Q: What is the target, and where does the binder sit?

A: It is a DnaD domain-containing protein from Bacillota, possibly just one domain of it. The site combines acid-rich helices with a pair of strands bearing hydrophobic side chains.

Q: The target sequence is: MAKKDPWNEPWFNQVAWLFAHLEDLHLDAREALIALLILDANAHNLPISPEVFAAKAKISEEEVDTIFNILSSRGYLKIDVVQGKVCFLMDGLMKNANPSGVSLSKSIISDFEEEFGRDLSVFEMQKILDLCETFGERQVVCALNEAVVYDKKSLNYIENVLVSWRNKGLSTEELESGKR

The starting design, a 93-residue minibinder, is: SDEELEDFINDIIATSLREVLGRRYRLVDALDGAVSSEGALARVYRRFKWKGKTVRAYMVVVPDPDDPDAVLVALVLQIDGENIPRNRRFRRQ

Modelled complex:
């Protein structure tokens, strides 16, 4: 039974959640205010307006744009395009909240290309991202490292390793410690 | 002009693909249908100056299901408060 993420449920109070978890997020005061303004605009179906946010935060529009990129680089914000409309998705706040403040911003695609010694096709890139969504980026990195150790550098092998570990019930922490 | 706008849009996409995917891509064709953002490879937000105006580009890059060397791009260009959607196919050179 999969654990459901409540972020997008109509009853979930995203603003209250953010206030309650500020210490678990890599946000300074201005970044937190802009994040709150995005959540508020989304909750009221208001358009995201850098001009309005700049006025409310008493900063420049350029600084709002910079903060959008900062929030995106930290995995907190995803700016999506759906049917010609722009959506500011903030479920990354909950997904990436971490009491230690550890950032996982380095590209996993870059890690795979380095270890495989070649460029990846678009389909290979998609496969890696699908594996990350299914098993989590940390476990996929562990599986890549396993493939390197045994010189079995293929996405099929890596997927089989991940499936095997799931069937054994191994946690991310156990895998990172070397338990197999 | 419309031609100048289309050239600007295609240049934004090509430049952005180079930066986020590390490869050069060239325009293949315009797409009339919707582009799903499921399984996106990259999401890009850029602010530009064009003809003295501040413009904002919002872009999502997804794999082309029919071509392992191509991507589909959904872009919205925001100028003067108006959203200009464009969908494109680009192929790795």
């Amino acid at each position: 039974m999969a654990k459901k993420d409540p972020w997008n449920e109509p009853w979930f109070n995203q603003v209250a959640w953010l206030f309650a978890h500020l210490e678990d997020l890599h946000l300074d005061a201005r970044e937190a205010l802009i994040a709150l303004l995005i959540l508020d605009a989304n909750a009221h179906n208001l358009p995201i307006s850098p001009e309005v946010f700049a006025a409310k935060a008493k900063i420049s529009e350029e600084e709002v744009d910079t903060i959008f990129n900062i929030l995106s680089s930290r995995g907190y914000l995803k700016i999506d395009v759906v049917q010609g409309k722009v959506c500011f998705l903030m479920d990354g706040l909950m997904k990436n909240a971490n009491p230690s403040g550890v950032s996982l911003s380095k590209s996993i695609i870059s890690d795979f290309e380095e270890e495989f010694g070649r460029d990846l096709s678009v389909f290979e890139m998609q496969k890696i991202l699908d594996l990350c969504e299914t098993f989590g980026e940390r476990q996929v990195v562990c599986a890549l490292n396993e493939a390197v150790v045994y010189d079995k550098k293929s996405l099929n092998y890596i997927e089989n390793v991940l499936v095997s570990w799931r069937n054994k019930g191994l946690s991310t922490e156990e895998l990172e410690s070397g338990k197999r | 002009s419309d031609e100048e706008l289309e050239d600007f849009i295609n240049d934004i996409i090509a430049t952005s693909l180079r930066e986020v995917l590390g490869r050069r891509y060239r325009l293949v064709d315009a797409l009339d249908g919707a582009v799903s953002s499921e399984g996106a490879l990259a999401r890009v937000y850029r602010r530009f100056k064009w003809k003295g105006k501040t413009v904002r580009a919002y872009m999502v890059v997804v794999p082309d299901p029919d071509d392992p060397d191509a991507v589909l791009v959904a872009l919205v260009l925001q100028i003067d408060g108006e959203n200009i959607p464009r969908n494109r196919r680009f192929r790795r050179q």

What kind of evidence is there?

A: All structures and outcomes here are computed, with each predicted complex judged at its interface, and none is measured. Each variant is compared with the template, the best design so far.

Q: What does p.Pro85Leu do in the binder's fifth strand?

A: Pro85 rests against target Gly84. The replacement is predicted to be neutral, so the template stays. Leucine touches the same glycine, although the pose shifts, suggesting that this contact does not require proline's ring.

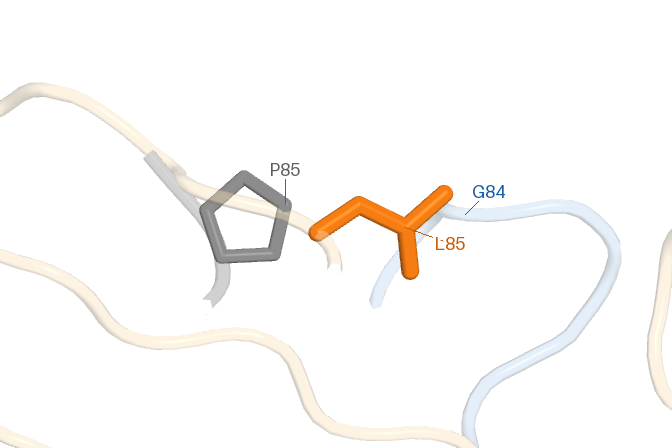
The binder's p.Pro85Leu is shown by target Gly84, with the old side chain gray, the new one orange and target residues blue, as in all close-ups. These views use one predicted model apiece and draw its polar contacts as dashes; the discussion ignores those that don't recur across predictions.

Q: And p.Arg23Lys, in a binder loop?

A: Arg23 forms salt bridges with target Glu113 and Asp119 and lies against the latter. The change is predicted to be harmless, without displacing the template. Lysine keeps those contacts, so either positive side chain seems to serve.

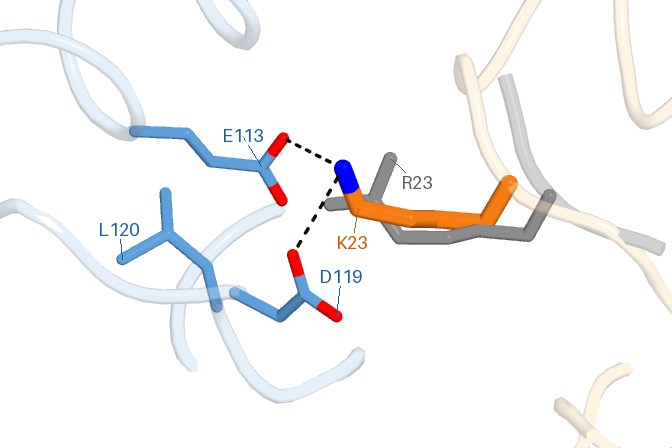
The replacement p.Arg23Lys appears with target Glu113, Asp119 and Leu120.

Q: What about p.Ser37Tyr with p.Tyr45Ile?

A: Ser37, in a loop, hydrogen-bonds to target Asp80. Tyr45, in the second strand, hydrogen-bonds to target Asp65 and packs against it, Phe68 and Ile79. The pair is predicted to impair binding severely, and no reliable pose emerges. Isoleucine cannot make that hydrogen bond, and tyrosine may be too bulky at 37, but either could be responsible.

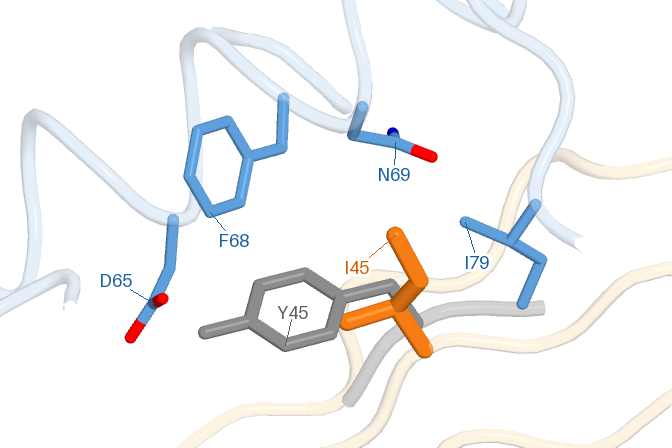
Here p.Tyr45Ile is drawn with target Asp65, Phe68, Asn69 and Ile79.

Q: How does p.Ser37Lys fare alone?

A: It removes the serine hydroxyl that bonds to target Asp80, and is predicted to be strongly deleterious. The binder's placement becomes uncertain. Although lysine's charge complements aspartate, this spot probably needs a short side chain, which would fit the tyrosine result too.

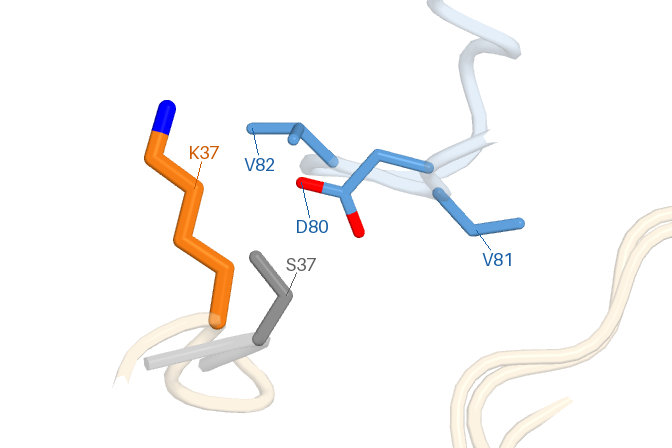
Overlaid on the template's pose, p.Ser37Lys is shown with target Asp80, Val81 and Val82.

Q: What happens with p.Arg23His and p.Val76His?

A: Arg23 pairs with target Glu113 and Asp119, while Val76, in the fourth strand, sits on target Val81, Gly84 and Val86. The modelled interaction gets much weaker, with no dependable pose. Mostly uncharged histidine may forfeit the salt bridges at 23 or fit poorly among the valines at 76; the effects cannot be separated.

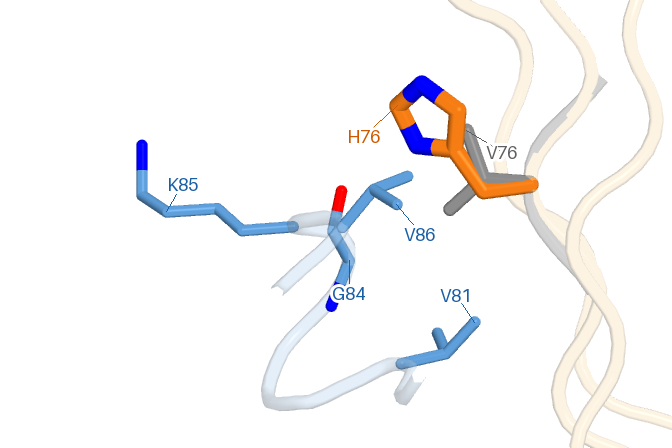
The replacement p.Val76His is laid onto the template's pose near target Val81, Gly84, Lys85 and Val86.

Q: And p.Arg56His with p.Pro63Phe, both in the third strand?

A: Arg56 lies on target Pro50 and forms salt bridges with Glu51, Glu61 and Asp65. Pro63 touches target Val122. This variant is far inferior by the score and cannot be placed with confidence. Histidine probably lacks the reach and charge for that acidic cluster, though the bulky phenylalanine could also contribute.

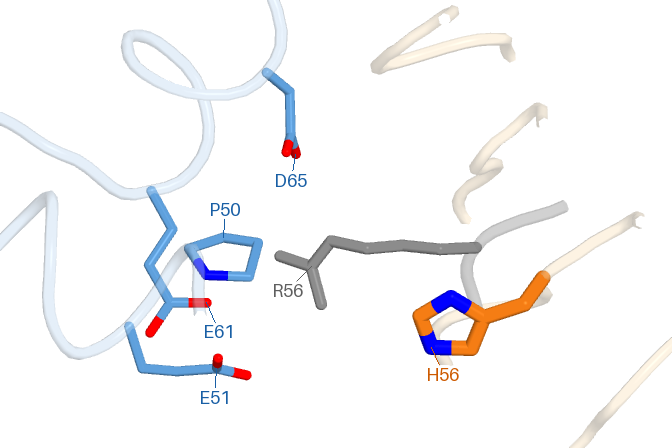
Target Pro50, Glu51, Glu61 and Asp65 accompany p.Arg56His, superimposed on the template's pose.

Q: What about p.Arg56Lys and p.Pro63Ile at the same positions?

A: Again, arginine engages the target's acidic cluster and proline meets its Val122. The combination is predicted to be harmful. Lys56 keeps target Pro50 and Glu51 but loses Glu61 and Asp65, and Ile63 finds no lasting partner.

The pose shifts: binder Leu31 gains packing on target Asp65, and binder Glu38 packs and forms a salt bridge with target Lys78. Meanwhile, binder Ser37 loses its bond to target Asp80, and binder Tyr45 and Arg47 stop packing on target Phe68 and Asp65, respectively. Arginine's broad charged tip may span the acids better than lysine's, but neither replacement is isolated.

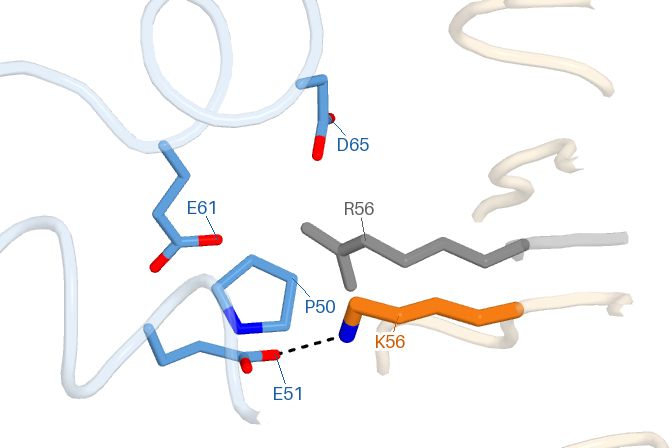
This view shows p.Arg56Lys with target Pro50, Glu51, Glu61 and Asp65.

Q: What comes of p.Asp64Val with p.Ala74Leu?

A: Asp64, in a loop, only grazes target Phe123, and Ala74, in the fourth strand, contacts target Val81. Together the replacements are predicted to be very harmful, leaving the pose unresolved. Leucine may overfill the space beside Val81, or losing aspartate may disturb the binder's loop.

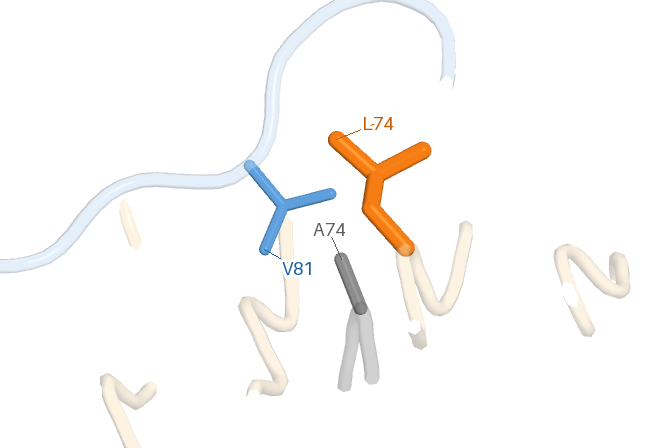
The replacement p.Ala74Leu is pictured beside target Val81.

Q: What does p.Gly39Arg do?

A: This loop glycine just brushes target Gln126. Arginine is predicted to impair binding greatly, and yields no trustworthy pose. So faint a contact does not explain the result. Perhaps the loop needs glycine's backbone freedom or has no room for a side chain.

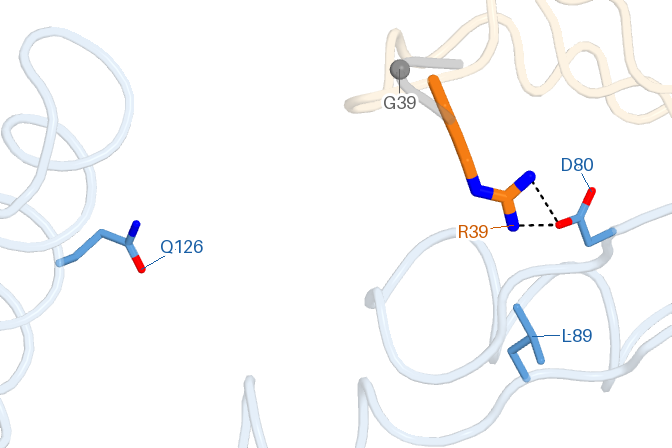
Target Asp80, Leu89 and Gln126 are drawn with p.Gly39Arg.

Q: And p.Gly39Ala together with p.Asp67Tyr?

A: Gly39 hardly reaches target Gln126, and Asp67, also in a loop, has no consistent target contact. By the score the variant is much inferior, and its placement is uncertain. Even a methyl group may be too much at 39, though the new tyrosine prevents a firm conclusion.

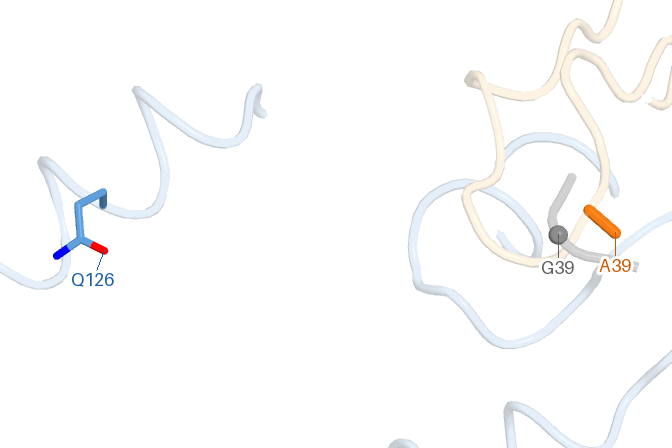
The close-up shows p.Gly39Ala and target Gln126.

Q: How about p.Val76Gln?

A: Valine sits against target Val81, Gly84 and Val86. Glutamine is predicted to be deleterious, and no pose stands out as reliable. Like histidine, it is larger and more polar than valine, so this patch seems to prefer a compact hydrophobic partner.

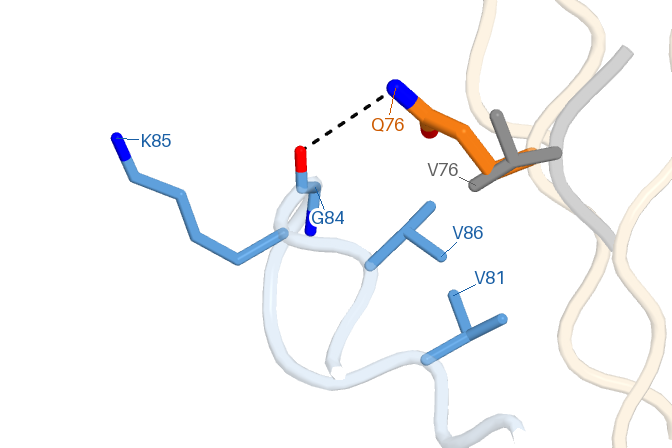
Here p.Val76Gln appears with target Val81, Gly84, Lys85 and Val86.

Q: What is the effect of p.Tyr45His?

A: Tyr45 hydrogen-bonds to target Asp65 and lies against it, Phe68 and Ile79. The replacement is predicted to improve binding, and this variant becomes the template. His45 keeps those contacts and adds a hydrogen bond to target Asn69, while binder Arg56 now also packs on Asp65. The smaller ring probably preserves flat packing while offering nitrogens to both polar neighbours, which isoleucine could not do.

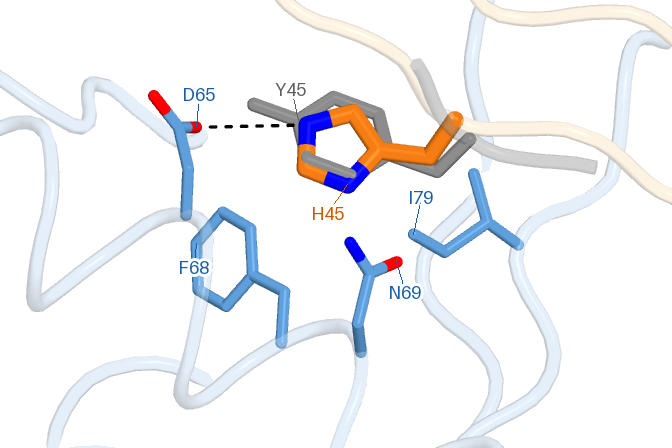
The replacement p.Tyr45His is shown among target Asp65, Phe68, Asn69 and Ile79.

Q: On that template, what does p.Tyr58Ile do?

A: Tyr58, in the third strand, covers target Ile79, Val86 and Phe88. With isoleucine the modelled interaction becomes far weaker, and no credible pose is found. A short, branched side chain probably cannot cover this hydrophobic surface as a broad ring does.

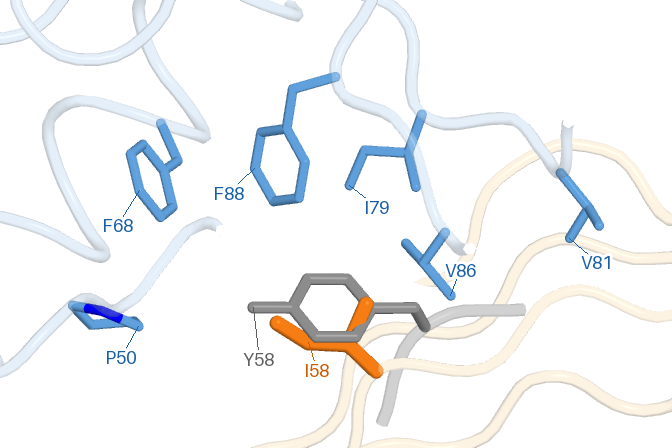
Target Pro50, Phe68, Ile79, Val81, Val86 and Phe88 are shown around p.Tyr58Ile.

Q: What about p.Ala34Glu with p.Arg47Ala?

A: Ala34, in a loop, scarcely meets target Gln83. Arg47, in the second strand, packs against target Glu62 and Asp65 and forms salt bridges with both. The pair is predicted to be beneficial, and both replacements join His45 in the template.

The pose shifts, Glu34 packs on Gln83, and Ala47 retains only packing on Asp65. Glutamate's longer reach may help, and exposed salt bridges may contribute little because they compete with water. Neither replacement can be credited alone.

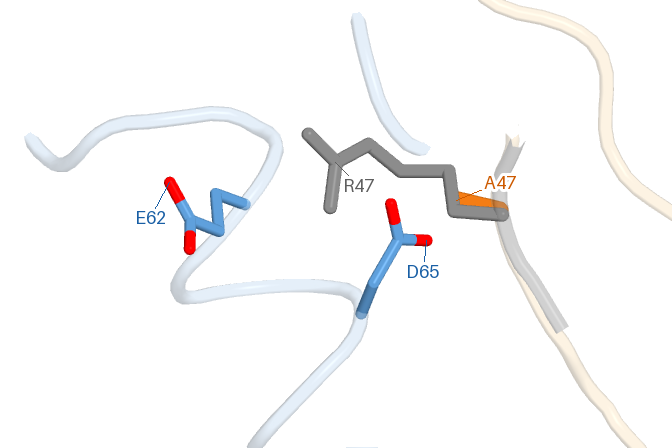
This view places p.Arg47Ala beside target Glu62 and Asp65.

Q: And p.Tyr58Met?

A: This again removes the ring lying on target Ile79, Val86 and Phe88. It is predicted to be highly deleterious, with the pose left in doubt. Methionine and isoleucine are both hydrophobic, so tyrosine's flat aromatic shape seems to matter beyond hydrophobicity alone.

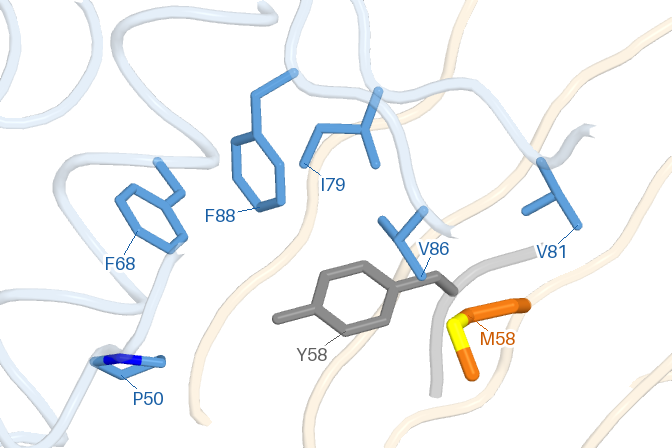
Laid onto the template's pose, p.Tyr58Met appears with target Pro50, Phe68, Ile79, Val81, Val86 and Phe88.

Q: What happens with p.Arg43Ala and p.Arg56His?

A: Arg43, in the second strand, forms a salt bridge with target Asp80 and lies against Lys78 despite their like charges. Arg56 packs on target Pro50 and Asp65 and pairs with Glu51, Glu61 and Asp65. The variant is predicted to impair binding sharply and has no dependable pose. Lost salt bridges probably outweigh any relief of repulsion, though the share of each replacement is unknown.

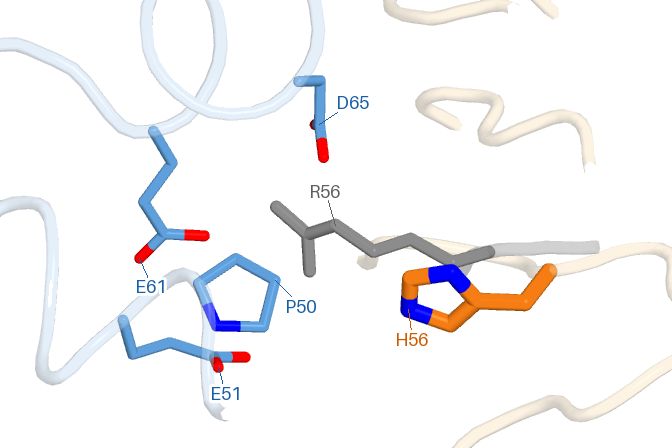
The replacement p.Arg56His is overlaid on the template's pose with target Pro50, Glu51, Glu61 and Asp65.

Q: Which design comes out best overall?

A: The one carrying p.Ala34Glu, p.Tyr45His and p.Arg47Ala. It is far superior to the start by the score, and its interface is predicted with confidence.

Its sequence is: SDEELEDFINDIIATSLREVLGRRYRLVDALDGEVSSEGALARVHRAFKWKGKTVRAYMVVVPDPDDPDAVLVALVLQIDGENIPRNRRFRRQ

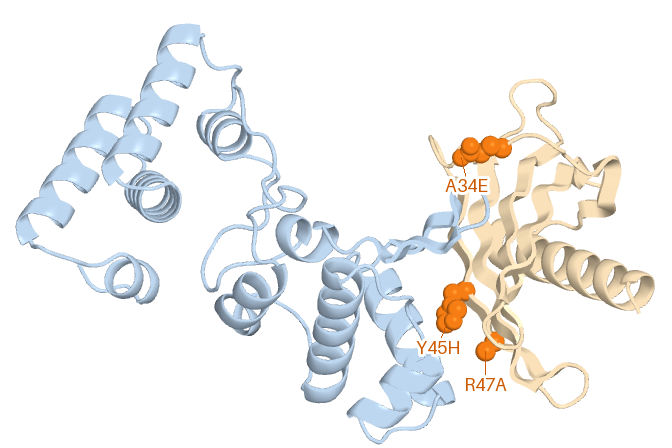
The final complex shows the target in pale blue and the binder in pale orange, with side chains that differ from the start as orange spheres.

Q: What does this target want from a binder?

A: The predictions favor a binder sheet that covers the target's hydrophobic strands and reaches its acidic helices. Binder position 58 suits an aromatic ring over target Ile79, Val86 and Phe88, with compact hydrophobic residues, Val60, Ala74 and Val76, against the target's Val81 and Val86. Histidine at binder position 45 combines ring packing with hydrogen bonds to target Asp65 and Asn69.

Binder Arg56 appears well matched to target Glu51, Glu61 and Asp65, and binder Arg43 and Ser37 to target Asp80, although these arginines are only ever replaced alongside other residues. Not every salt bridge is needed: binder Ala47 is favored in company with Glu34. Leucine at 85 and lysine at 23 are tolerated.

In the binder, the predictions argue against non-aromatic residues at 58, larger polar ones at 76, long or bulky ones at 37, and giving up Gly39, however slight its contact with the target.